The target is a DUF1828 domain-containing protein from Bacillota.

Target sequence: MMELFAKRMTWELDNDKGLSCLFFEWEDGYFTLSRKTGADALRLEMNDPANGQLIDPDCFEYALDNTRFRLNIVRNNRKVLRYLEEHHINTELYGEIVLHYTPLSKPQLETLSAVVLRLFFGELLF

Starting minibinder: PITIIEVLEKIIIFLQNSPNPVIRDIKEKLKEVIEILKKNPNKDPEVIEKIKKLIKEIIKELEQLPGFMVIIMILRRILRKLQ

Predicted complex (target, then binder):
């Protein structure tokens, strides 16, 4: 499990490069979640582009509130376990991540929630 | 791109691992909404009001639990679409 305390946090929905993304930065590292418009997988990246992996968002559970974002791989699901093995997912790095941040205002949480929605559910037809 | 029924099905899968009896009630209501939507492809006003009532009940239950802001946002978006 990684507990990380953000010094800086930014998020974007459909930016000018066709990405929706979350970026968390601390003194000597960073964590990014991103998804290209139309894609069906998340890119997770921790501290080094070489750690980047594309992972099916259905492999994760998550919880989001105004001070914390928790993200963990679902380990009690056979489809997920097979996916992790077949795609050589780095579960030491991405297995469980808890990101702490300065309390968000209601509008900030709403816009962050919209990005998280896009990252895990993709484009809604409604 | 993902439809309303597909999103509701994904929410049920997301909730499948919870032993919480409130979550079980939410899953049953979600299944009921899906069945009603499948049986009534036209926008019969009486059917739409029934679906809206169920979704509002689900939101009230989820609001009492931590961590479901994204799912609540999705359900509110569905309510607006069903107008």

All structures here are computed, and the effect of each swap is inferred from those models rather than measured.

The first trial is Gly67Ala + Val70Asp + Arg77Lys. In the binder, Gly67 grazes target residues 62 to 64, Val70 sits against target Tyr62, Ser113, Val116 and Leu117, and Arg77 lies on target Leu124 and Phe126, hydrogen-bonding to the latter's backbone. Introduced together, these swaps are a large predicted setback for binding. The model finds no reliable placement for the binder. Burying a carboxylate in the greasy site around Val70 is the likeliest culprit, though the swaps cannot be separated.

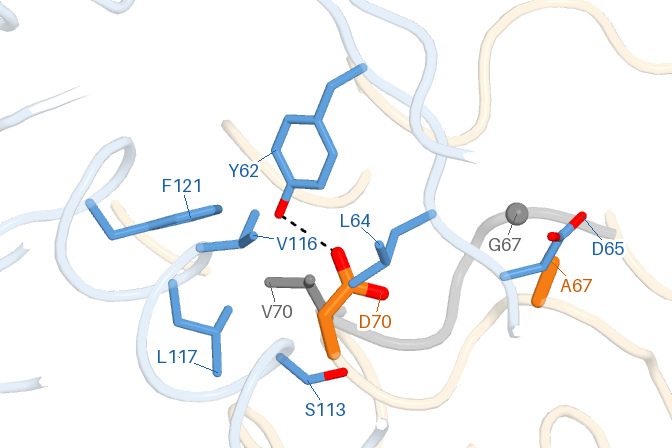
Val70Asp and Gly67Ala near target Tyr62, Leu64, Val116 and Leu117, with old side chains gray, new ones orange and target residues blue. Throughout, dashed lines are the polar contacts of just the one model drawn; the description keeps to bonds found in a majority of the models.

Next comes Lys10Phe + Met73Phe. Lys10 forms a salt bridge with target Asp58 and leans on Phe121, while Met73 rests on the target helix at Glu110, Ser113, Ala114 and Leu117. Introduce the pair and what you get is a steep decline in predicted binding. The docking becomes uncertain. Phe10 cannot make the salt bridge, and a rigid ring at 73 may fit less easily than methionine.

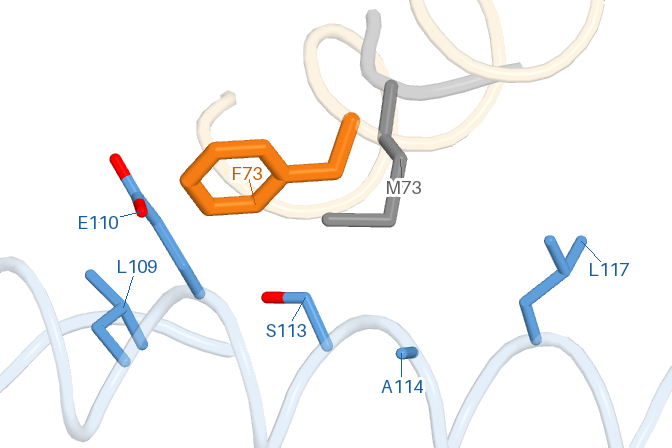
Met73Phe beside target Glu110, Ser113, Ala114 and Leu117.

Trial 3 is Ile13Lys + Met73Tyr + Lys81Tyr. Ile13 has no lasting target contact, Met73 lies on that same helix, and Lys81 touches target Phe126. The prediction places this variant far above the incumbent, and it takes over. Tyr73 keeps methionine's partners, Tyr81 stays on Phe126, and Lys13 remains unengaged. Binder Met69 and Val70 now reach target Leu64, Met69 with a backbone hydrogen bond, while Val70 leaves Ser113. Broader aromatic packing and better seating against the target strand may both contribute.

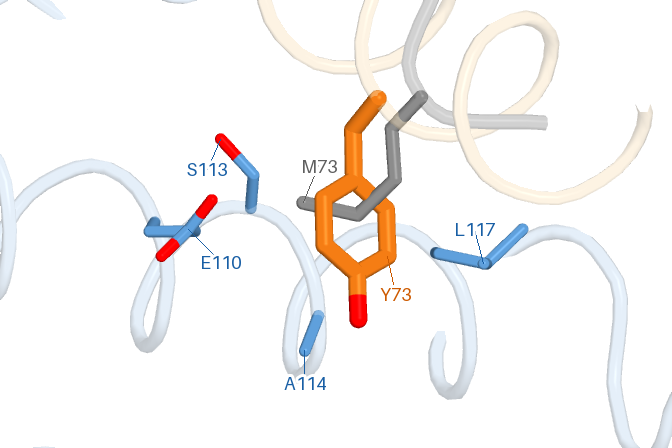
Met73Tyr against target Glu110, Ser113, Ala114 and Leu117.

Trial 4 tries Val70Tyr + Arg77Val. Val70 is now nested among target Tyr62, Leu64, Val116 and Leu117, and Arg77 still holds Leu124 and Phe126. Swapping these in is expected to leave a much weaker binder. No convincing complex emerges. Tyrosine is probably too large for the valine's niche, and Val77 cannot supply arginine's hydrogen bond.

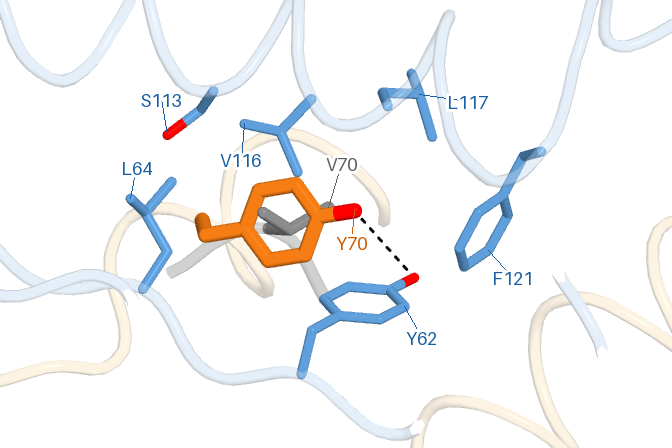
Val70Tyr among target Tyr62, Leu64, Val116 and Leu117.

Trial 5 is Ile2Val + Phe14Ile + Ile78Ser. Ile2 pairs its backbone with target Glu123 and Leu125 and touches Leu124, Phe14 covers target Glu61 and Tyr62, and Ile78 meets target Phe126. Applied to the incumbent, the set is predicted to be severely detrimental. The binder's position is left unresolved. All three side chains shrink, and serine in particular seems a poor partner for the Phe126 ring.

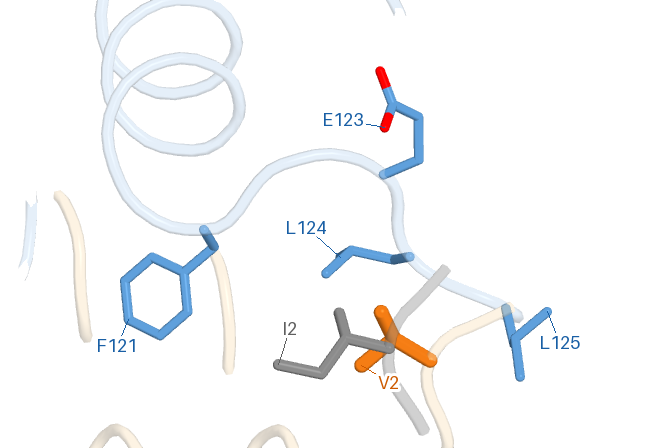
Ile2Val, laid onto the earlier design's pose, beside target Phe121, Glu123, Leu124 and Leu125.

Trial 6, Pro1Ser + Ile2Leu + Phe14Asn, revisits two of those sites and adds Pro1, which touches target Leu125. This variant is a better predicted binder than the incumbent and replaces it. Ser1 contacts target Glu123 as well as Leu125, and Leu2 keeps the backbone pairing while extending to Phe121. Asn14 only brushes target Tyr62 and Phe121. A snugger N-terminus plausibly explains the gain, and the ring at 14 appears dispensable here.

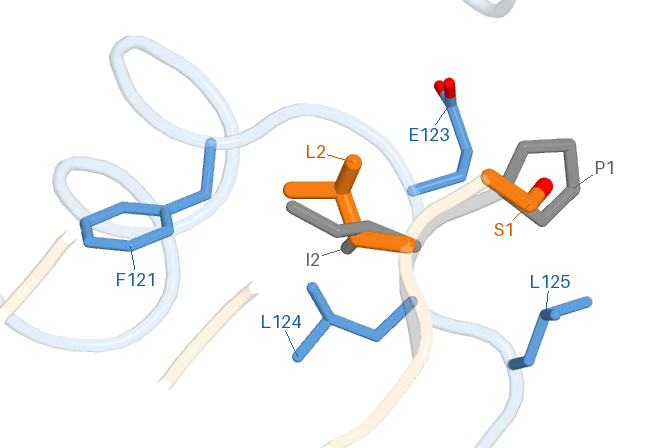
Ile2Leu and Pro1Ser along target Phe121, Glu123, Leu124 and Leu125.

Trial 7 is Tyr73Phe + Ile74Leu. Tyr73 spans the target helix from Glu110 to Leu117, and Ile74 sits on target Leu117 and Phe121. Together they are a modelled setback for binding. Phe73 loses Glu110, while Leu74 keeps its partners and adds Phe126. The tyrosine hydroxyl may matter at the polar edge of this patch, although leucine's different shape could also be responsible.

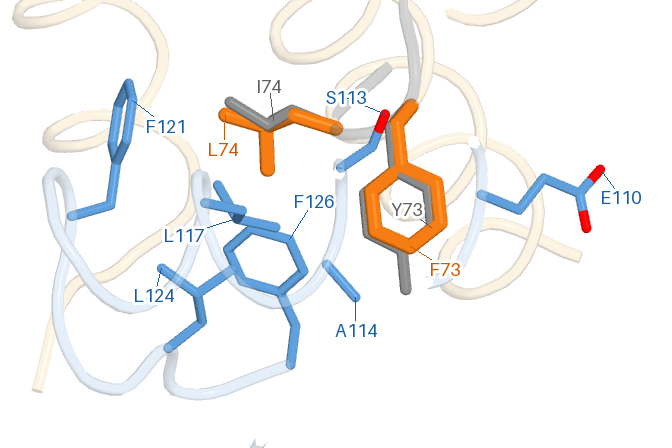
Tyr73Phe and Ile74Leu facing target Glu110, Leu117, Phe121 and Phe126.

Trial 8 combines Val7Pro + Tyr73Leu. Val7, in the binder's first helix, touches target Phe121 and Phe126, and Tyr73 lies as before. Make these swaps and predicted binding falls sharply. Pro7 touches only target Leu124, and Leu73 only Ser113. Binder Ser1 comes off the target and Leu2 loses Phe121, and a new salt bridge from Lys13 to target Asp58 does not compensate. Proline probably distorts the helix, while leucine covers less surface than tyrosine.

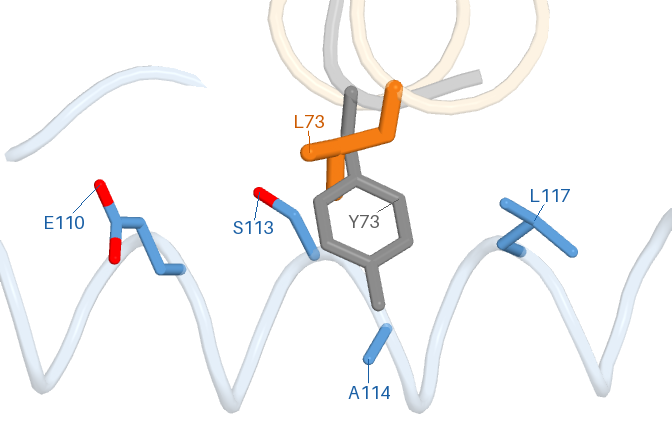
Tyr73Leu beside target Glu110, Ser113, Ala114 and Leu117.

Trial 9 is Asn17His + Ile74Ala. Asn17 skims target Asn76, and Ile74 contacts target Leu117 and Phe121. The model places the pair above the incumbent, so both are carried forward. His17 only grazes target Glu61 and Asn76, and Ala74 retains just Leu117. Elsewhere, binder Lys13 forms the salt bridge with target Asp58, and Asn14 hydrogen-bonds to target Tyr62. Less bulk at 74 may let the first helix settle into these polar contacts.

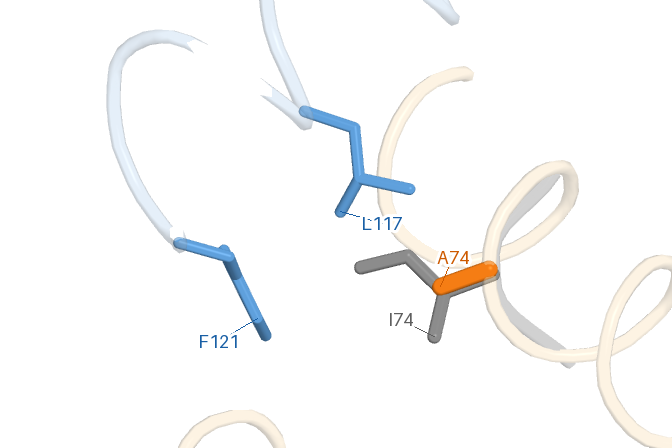
Ile74Ala next to target Leu117 and Phe121.

Trial 10 tests Val7Ala + Pro66Ala + Tyr73Phe. Val7 now meets target Phe121, Leu124 and Phe126, Pro66 lightly touches target Asp65, and Tyr73 still reaches Glu110. The swaps are expected to leave a far weaker binder. Ala66 changes little, but Phe73 again loses Glu110, and Ala7 trades Phe126 for Leu125. Binder residues 3, 6 and 10 move onto target Leu124 as Ser1 detaches and Leu2 loses Phe121. Valine's shape seems to hold this end in register.

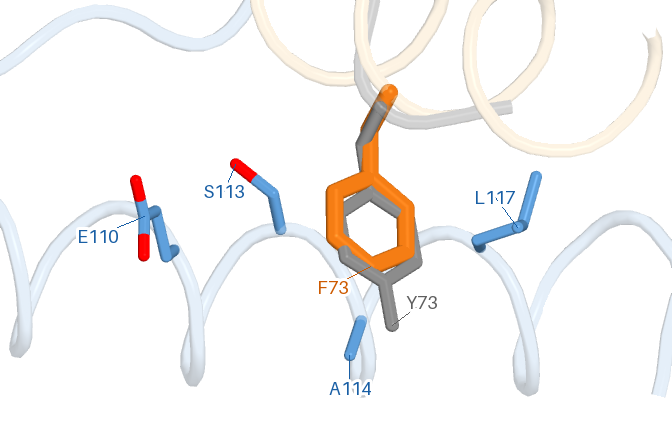
Tyr73Phe against target Glu110, Ser113, Ala114 and Leu117.

Trial 11 is Ile11Ser + Phe68Gln + Met69Ala. Ile11 rests on target Phe121, Phe68 grazes target Leu64, and Met69 touches target Leu64 and Leu109, with its backbone bonded to Leu64. The set is predicted to be roughly neutral, and the incumbent stays. Ala69 preserves those contacts, Gln68 remains peripheral, and Ser11 hardly reaches Phe121. Binder Asn14 gains packing against target Tyr62, while Arg77 loses its own against Leu124 and Phe126. Position 69 probably contributes mainly through its backbone.

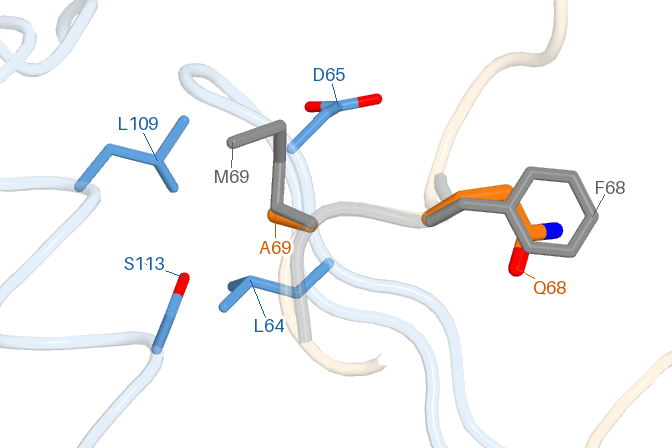
Met69Ala and Phe68Gln near target Leu64, Asp65 and Leu109.

Trial 12, Phe68Gln + Met69Ala + Arg77Leu, repeats the two swaps beside target Leu64 and removes the arginine that holds target Leu124 and Phe126. The variant is about as good a predicted binder as the incumbent and is not kept. Gln68 and Ala69 behave as before. Leu77 makes only glancing contacts and no hydrogen bond, suggesting that arginine is optional in this background.

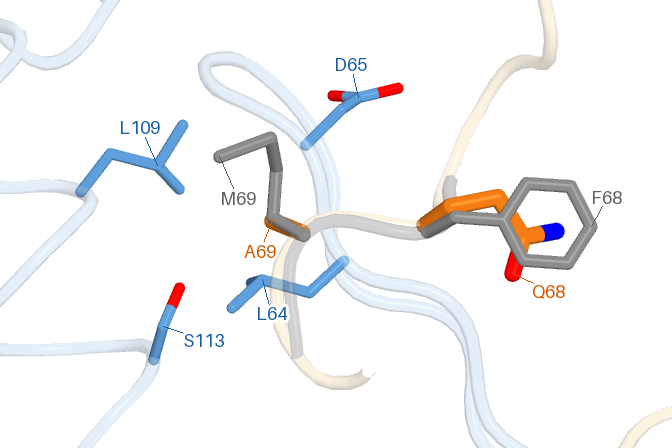
Met69Ala and Phe68Gln beside target Leu64, Leu109 and Ser113.

Trial 13 is Val7Met + Phe68Trp + Val70Pro, changing the valine on target Phe121, Leu124 and Phe126, the ring near Leu64, and the valine between Tyr62 and Leu117. Introduced into the incumbent, they are a major predicted setback. Met7 loses target Leu124 and Phe126, Pro70 loses Leu117, and Trp68 stays marginal. Binder Ser1 and Leu2 slip once more, despite added contacts from Asn14 and His17. Neither replacement appears to reproduce valine's compact fit.

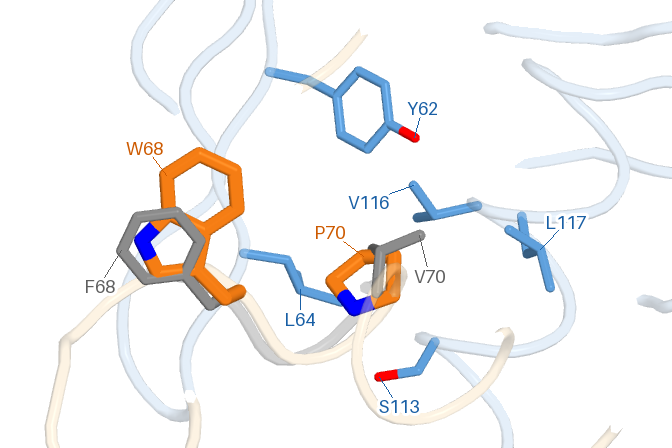
Val70Pro and Phe68Trp near target Tyr62, Leu64, Val116 and Leu117.

Trial 14 is Lys50Glu + Met69Ala + Arg77Leu. Lys50 has no persistent target partner, Met69 sits on target Leu64 and Leu109, and Arg77 on Leu124 and Phe126. Introduce them and there is no real shift in predicted binding, so the incumbent stands. Glu50 makes no steady contact either, Ala69 keeps its backbone bond, and Leu77 again touches lightly, which fits modest roles for these side chains.

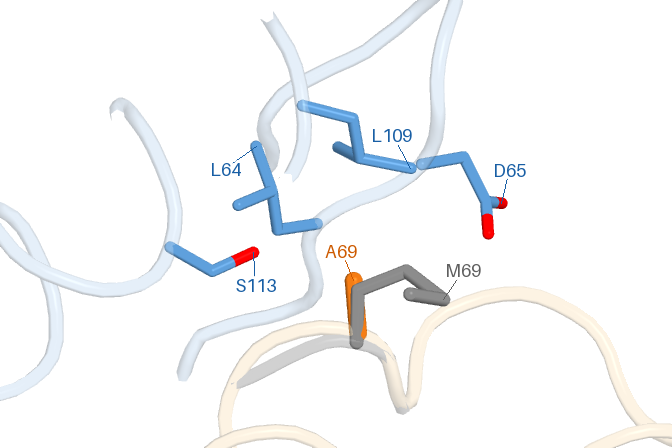
Met69Ala beside target Leu64 and Leu109.

Trial 15 brings Ile48Val + Pro66Glu + Met69Ala. Ile48 does not engage the target, Pro66 skims target Asp65, and Met69 holds Leu64 and Leu109. The prediction puts this about level with the incumbent, which remains. Val48 stays uninvolved and Ala69 keeps its partners. Glu66 forms a salt bridge with target Arg68 but also approaches Asp65, so attraction and repulsion may cancel.

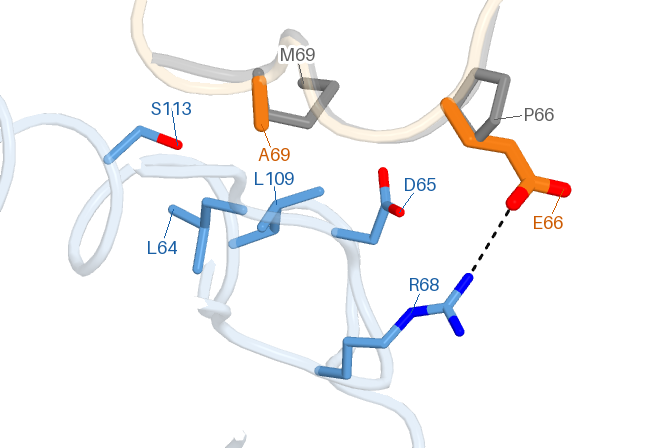
Met69Ala and Pro66Glu near target Leu64, Asp65, Arg68 and Leu109.

Trial 16 is Lys43Arg + Phe68Gln. Lys43 lacks a stable target contact, and Phe68 only brushes target Leu64. Swapping these in is expected to leave an about equally good binder, and neither is adopted. Arg43 stays unengaged, Gln68 grazes target Leu64 and Asp65, and binder Gly67 gains a backbone hydrogen bond to Asp65. Both swaps probably lie too far out to matter much.

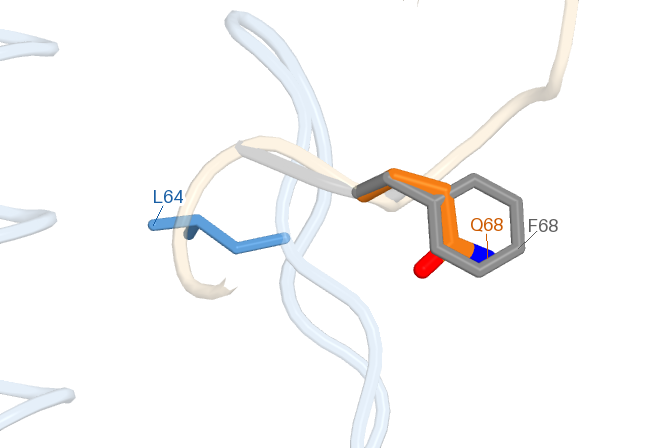
Phe68Gln next to target Leu64.

The best design is therefore that of trial 9, carrying Pro1Ser + Ile2Leu + Ile13Lys + Phe14Asn + Asn17His + Met73Tyr + Ile74Ala + Lys81Tyr. Its interface is confidently modelled, and its predicted binding is far better than at the start.

Final sequence: SLTIIEVLEKIIKNLQHSPNPVIRDIKEKLKEVIEILKKNPNKDPEVIEKIKKLIKEIIKELEQLPGFMVIIYALRRILRYLQ

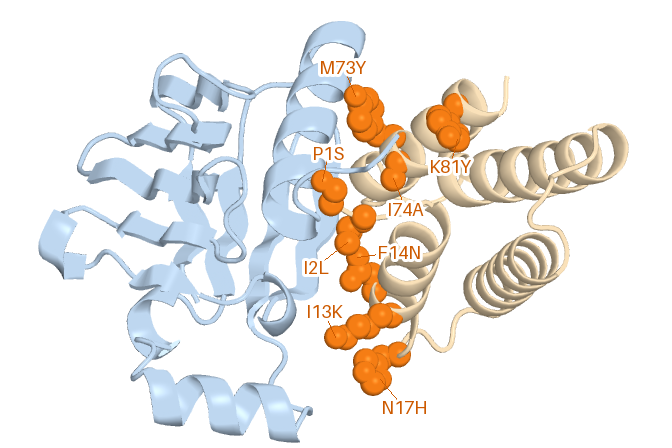
The final complex, with the target pale blue, the binder pale orange and side chains that differ from the start as orange spheres.

The predictions favor a binder that covers the target's hydrophobic surface from Leu64 across Leu117 and Phe121 to Phe126, though every swap was tried in company and individual roles remain inferences. Compact valines suit binder positions 7 and 70. Tyrosine suits 73, reaching target Glu110 where phenylalanine and leucine do not, and a small alanine fits at 74. Binder Ile4, Ile78 and Tyr81 give target Phe126 nonpolar and aromatic partners.

Around this core, the models favor backbone pairing of binder Leu2 with target Glu123 and Leu125, and of Gly67 and Met69 with target Leu64. They also favor lysines at binder 10 and 13 for target Asp58, and a hydrogen-bonding asparagine at 14 for target Tyr62. Binder positions 66, 68 and 69 tolerate other side chains, and 77 accepts leucine. The changes to avoid are those found in the poorest predicted binders: charge or bulk at 70, proline at 7 or 70, a smaller or longer residue at 7, loss of the tyrosine at 73 or the lysine at 10, and a small polar residue at 78.